# A nanobody against a cupredoxin domain from Halobacteria

One glutamate, on a loop of this cupredoxin domain-containing protein from Halobacteria, is met by the starting nanobody's CDR1, CDR3 and framework all at once. Many other acidic residues surround it. Structures and binding outcomes alike are computed here, with no experiment behind them.

Target: MGDSDQEETLEELPESATVEVDDGAYSPLHSHIGTDGTVTWENTGDTSHRIDAFQFHAGSTGWTFSTELEPGESATHTFEAEGLYDFTDQAHGQFAMCGRIRVGHVEEGSSLPCE

Starting nanobody: QVQLQESGGGLVQSGGSLRLSCAASRNILSINTMGWYRQAPGNQRELVASITSRGTINYVDSVKGRFTISRDIAENTVYLQMNSLNPEDTAVYYCKGTIREDGIYKRYWGKGTQVTVSS

That glutamate is the target's Glu82. Numbering runs sequentially along each chain and follows no antibody scheme. Each trial edits the template, meaning the best design so far, and is compared with it.

## CDR2 and the CDR3 strand

Trial 1. What happens with R54L in CDR2 and Y108H in CDR3?

Result: The pair is predicted to weaken binding greatly. Arg54 forms salt bridges with the target's Asp36 and Glu80, while Tyr108 rests against target Glu7. The variant has no reliable placement. Leucine's lack of charge is a plausible cause, but either edit could contribute.

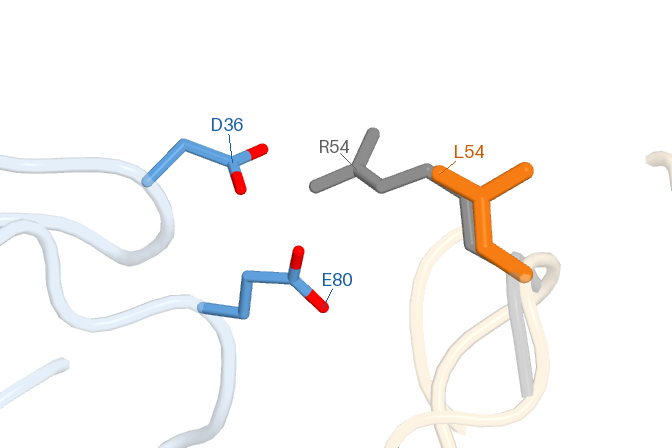
R54L is overlaid on the template's pose, with the old side chain gray, the new one orange, and target Asp36 and Glu80 blue. Throughout, dashed lines are the polar contacts of just the one model drawn; some don't hold up in repeat predictions, and the text doesn't count them.

Trial 2. How much does one hydroxyl matter, in the CDR3 edit Y105F?

Result: Predicted binding is much weaker. Tyr105 pairs its backbone with target Leu10 and lies against Leu10, Glu12 and His105. Phenylalanine could seemingly do the same, so these contacts do not explain why the variant cannot be placed with confidence.

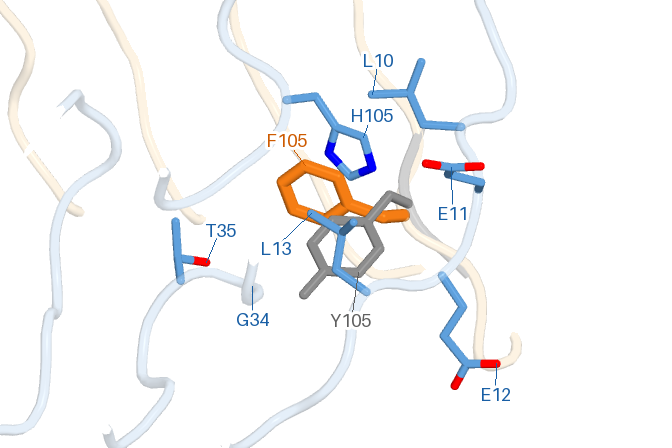
Y105F is overlaid on the template's pose near target Leu10, Glu12, Thr35 and His105.

Trial 3. What about a smaller side chain in CDR2, Y59S?

Result: Predicted binding is essentially unchanged, and the template stays. Tyr59 and Ser59 make the same backbone hydrogen bond to target Gly62, which suggests the ring adds little.

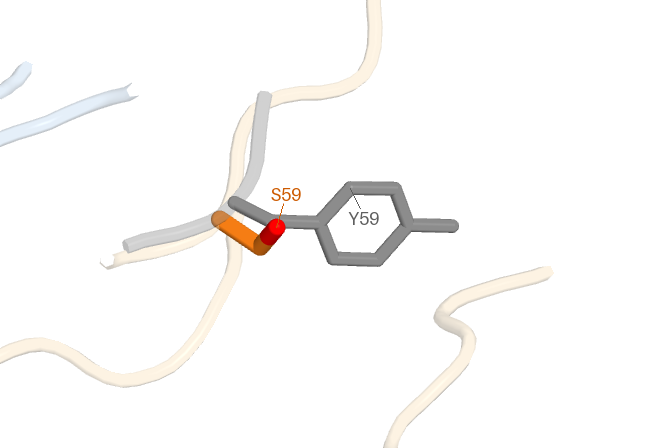
Y59S is shown with no target residue close enough to draw.

Trial 4. How do two aromatic edits fare, R54Y in CDR2 and K106F in CDR3?

Result: Together they are predicted to weaken binding sharply. Neither ring can replace the salt bridges from Arg54 to target Asp36 and Glu80, or from Lys106 to target Glu7. No dependable pose emerges, and the two effects cannot be separated.

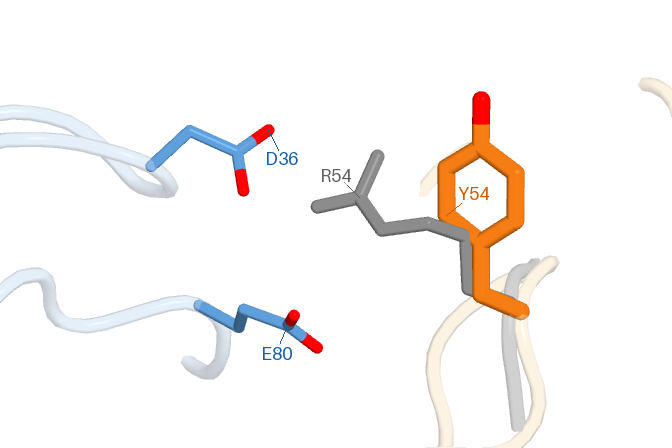
R54Y is overlaid on the template's pose beside target Asp36 and Glu80.

Trial 5. What does R107T do in CDR3?

Result: This edit alone is predicted to weaken binding greatly. Arg107 pairs its backbone with target Glu8, forms a salt bridge with it, touches Leu10 and hydrogen-bonds to the backbone of His105. The threonine variant's placement is uncertain, probably because it lacks arginine's reach and charge.

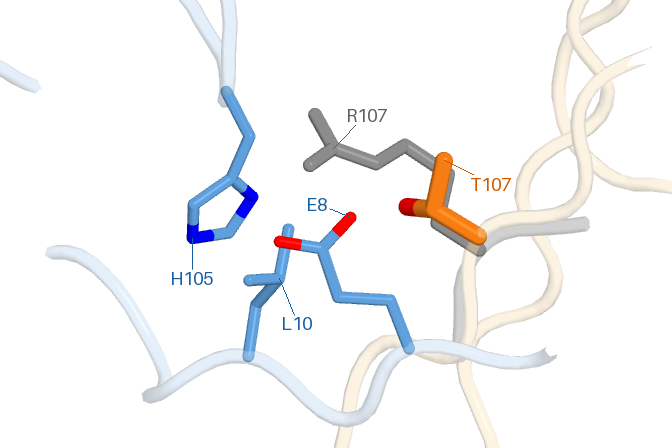
R107T is shown with target Glu8, Leu10 and His105.

Trial 6. And if two tyrosines change, with Y59D in CDR2 and Y105G in CDR3?

Result: A large weakening of binding is predicted. The template's backbone bonds to target Gly62 and Leu10 give way to an uncertain pose. Glycine removes the ring that lies on Leu10, and aspartate adds charge near an acidic target; either could matter.

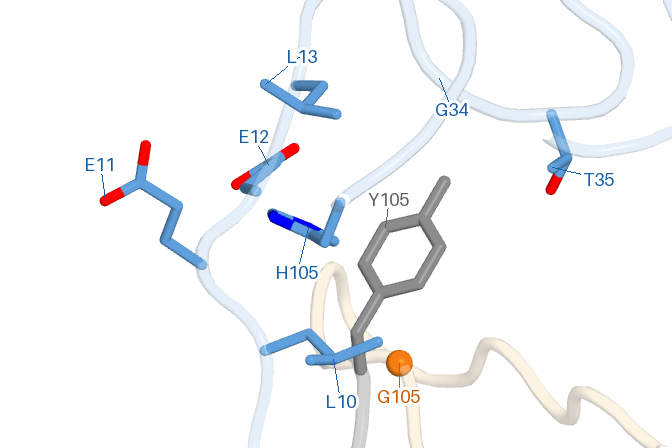
Y105G is shown with target Leu10, Glu12 and His105.

Trial 7. What follows from reversing a charge in CDR2, with R54E?

Result: Binding is predicted to weaken severely, and no credible pose remains. Glutamate would face target Asp36 and Glu80, likely turning attraction into repulsion. This isolated edit supports a need for positive charge here.

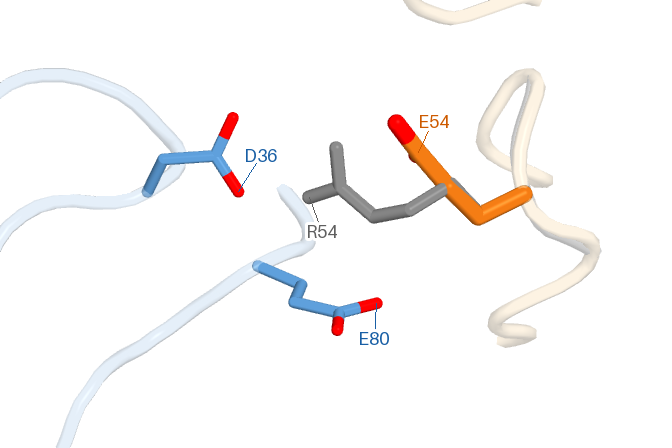
R54E is overlaid on the template's pose beside target Asp36 and Glu80.

Trial 8. How about Y59V in CDR2 with R100Q in CDR3?

Result: The prediction is for far weaker binding. Tyr59 bonds to target Gly62, and Arg100 forms a salt bridge with target Glu15; the variant finds no trustworthy pose. Since serine is tolerated at 59, the lost charge is a suspect, though branched valine may also disturb the backbone.

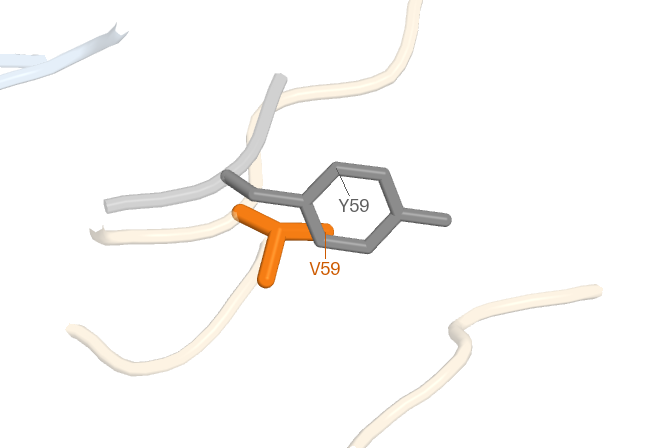
Y59V is shown without target residues, none being near enough.

## Around Glu82 and along CDR3

Trial 9. What comes of T33P in CDR1 with Y108L in CDR3?

Result: These edits are predicted to weaken binding greatly. Thr33 lies against target Glu82 and Tyr108 against Glu7, but the variant cannot be reliably positioned. Proline may distort the backbone beside Glu82, although leucine's share is unknown.

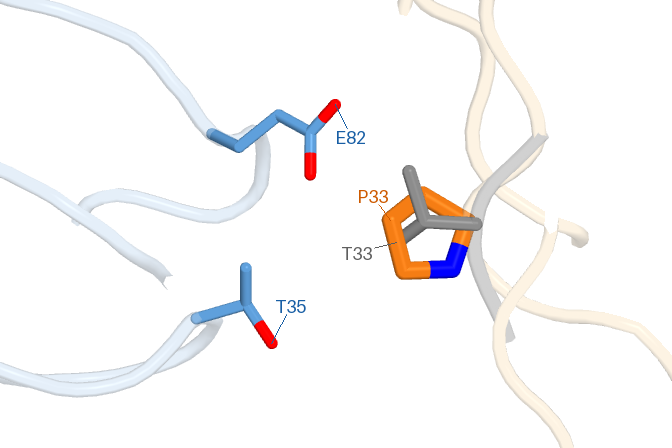
T33P is overlaid on the template's pose near target Thr35 and Glu82.

Trial 10. What do K96T and R100K, both in CDR3, do together?

Result: They are predicted to strengthen binding, and both enter the template. Lys96 has a salt bridge to target Glu82, whereas Thr96 makes no lasting contact. Where Arg100 pairs with target Glu15, Lys100 hydrogen-bonds to the backbone of Thr35.

The neighbors rearrange too. The binder's Arg107 moves its salt bridge from Glu8 to Glu82, Lys106 loses its bridge to Glu7, and framework Leu47 gains contact with target Val106. Perhaps the shorter threonine leaves room for Arg107, but neither edit can be credited alone.

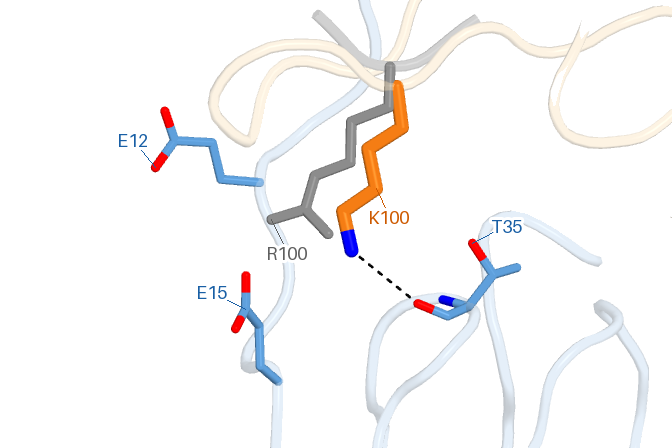
R100K is shown with target Glu12, Glu15 and Thr35.

Trial 11. What about G103A and Y108M, again in CDR3?

Result: Predicted binding holds about level, so neither is kept. Ala103 rests on target Glu12, which glycine only grazes, and Met108 lies against Glu7 as tyrosine does. The added methyl contact brings no evident benefit in this pairing.

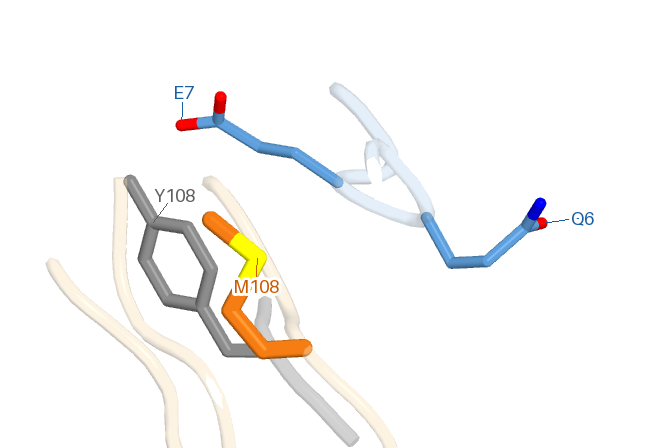
Y108M is shown with target Gln6 and Glu7.

## The Glu80 patch and the target's N-terminal segment

Trial 12. How does the template respond to R54E in CDR2 with R107A in CDR3?

Result: Binding is predicted to weaken drastically. Arg54 pairs with target Asp36 and Glu80, and Arg107 now with Glu82; without them, the pose is unresolved. R54E is already damaging alone in the starting design, so this says little about alanine.

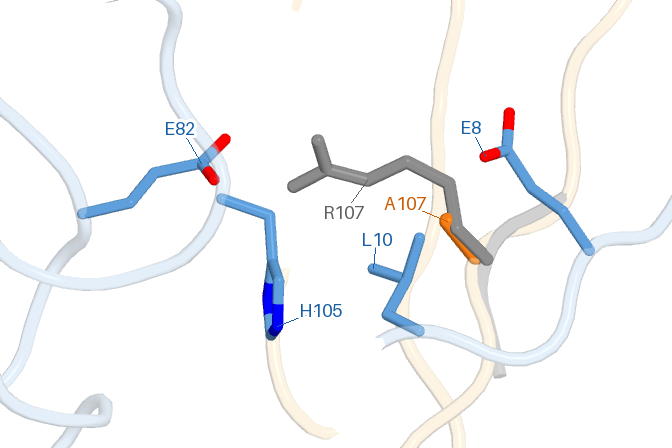
R107A is overlaid on the template's pose among target Glu8, Leu10, Glu82 and His105.

Trial 13. What is the effect of T52D in CDR2 with Y108L in CDR3?

Result: Here predicted binding becomes much weaker. Thr52 hydrogen-bonds to target Glu80 and touches Ala81, whereas Asp52 merely brushes Glu82. The binder shifts: its Tyr37 loses Glu82 and its Gln44 loses Glu107, though Lys106 regains the bridge to Glu7. Leu108 still touches Glu7, so repulsion of aspartate seems the likelier cause, without being isolated.

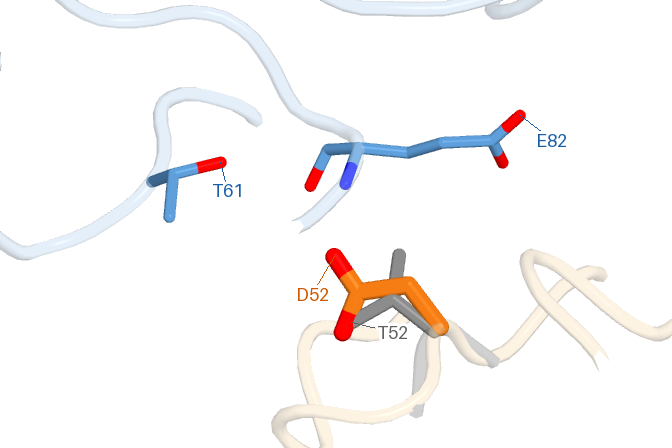
T52D is shown near target Thr61 and Glu82, with the old binder overlaid on the new pose.

Trial 14. And T56D in CDR2 with G103S in CDR3?

Result: The combination is predicted to weaken binding greatly, leaving no convincing pose. Thr56 hydrogen-bonds to target Glu80, which aspartate would probably repel. Serine also adds bulk beside target Glu12, and its effect is not separated.

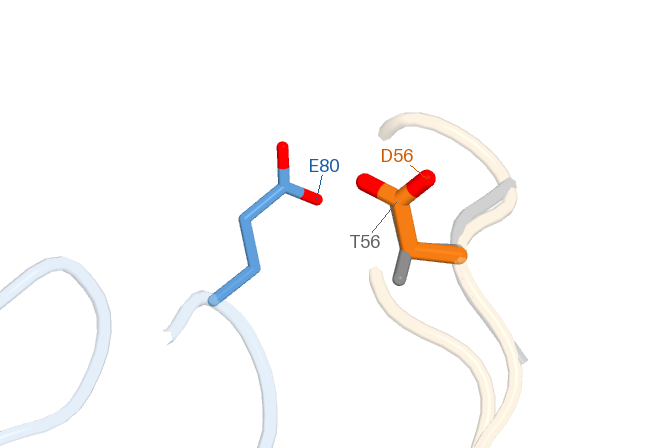
T56D is overlaid on the template's pose beside target Glu80.

Trial 15. What does removing a hydroxyl do in the CDR3 edit Y108F?

Result: Predicted binding scarcely changes, and the template stays. Either ring lies against target Glu7. The binder's Lys106 regains its bridge to Glu7, while Asn58 loses contact with target Ala81 and Arg107 loses its bond to target His105, changes that may offset each other.

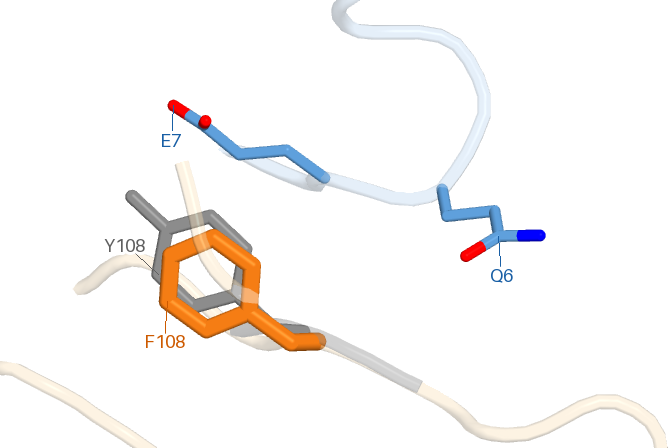
Y108F is shown with target Gln6 and Glu7.

Trial 16. What about an amide at that position, Y108N?

Result: This edit is predicted to strengthen binding and joins the template. Asn108 keeps tyrosine's contact with target Glu7 and adds a hydrogen bond, suggesting that a short donor suits this carboxylate better than a ring. The binder's Gln1 also reaches Glu7, while its Trp109 loses a backbone bond to target Gln6.

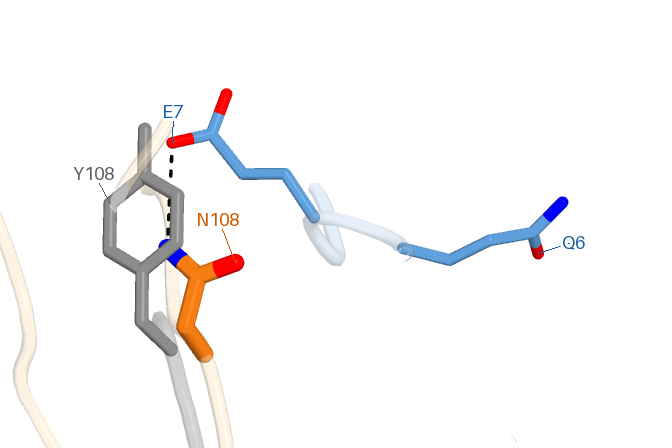
Y108N is shown with target Gln6 and Glu7.

Trial 17. What happens with T52K in CDR2 and R107I in CDR3?

Result: Much weaker binding is predicted, with no dependable pose. Lysine replaces the threonine bonded to target Glu80 and may crowd that spot. Isoleucine cannot reproduce Arg107's salt bridge to Glu82. That fits the R107T result, although both edits may contribute.

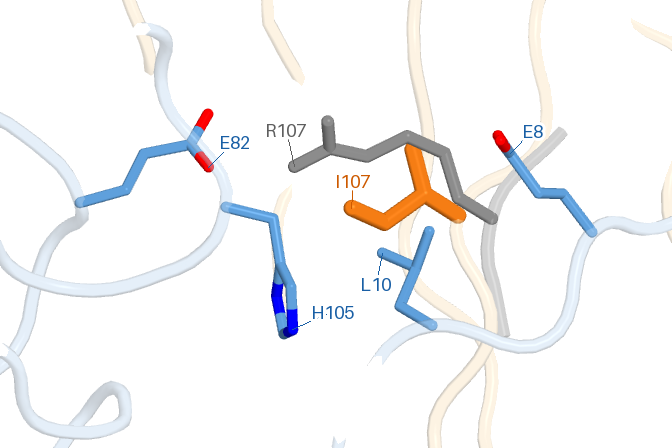
R107I is overlaid on the template's pose among target Glu8, Leu10, Glu82 and His105.

## The whole interface

The best design carries K96T, R100K and Y108N. It has a confidently modelled interface and is predicted to bind much more strongly than the start.

Final nanobody: QVQLQESGGGLVQSGGSLRLSCAASRNILSINTMGWYRQAPGNQRELVASITSRGTINYVDSVKGRFTISRDIAENTVYLQMNSLNPEDTAVYYCTGTIKEDGIYKRNWGKGTQVTVSS

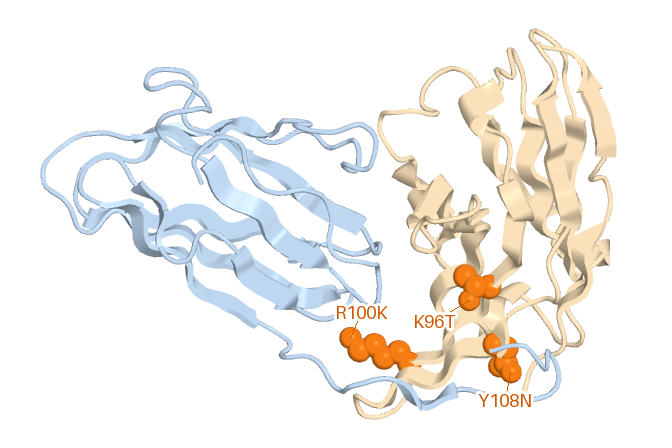
The final complex shows the target in pale blue and the binder in pale orange, with K96T, R100K and Y108N as orange spheres.

The predictions favor a binder that meets this target's acids with well-placed positive charges and hydrogen-bond donors. Arg54 faces target Asp36 and Glu80, supported by small hydroxyl side chains at 52 and 56. Arg107 pairs with target Glu82, alongside the binder's Thr33 and Tyr37. Threonine at 96 and lysine at 100 are favored as a pair, and in the final model Lys100 reaches both Glu15 and Thr35.

Along the target's N-terminal segment, the models prefer asparagine at 108 for Glu7 and tyrosine at 105, which in the final design lies on Leu10 and hydrogen-bonds to the Thr35 backbone. Backbone bonds from binder positions 59, 61 and 62 hold the target loop from Ala58 to Gly62, with serine tolerated at 59.

The predictions argue against replacing Arg54, Tyr105 or Arg107, and against acidic side chains facing Glu80. The caution about aspartate at 52 or 56, like that about proline at 33, rests only on paired edits.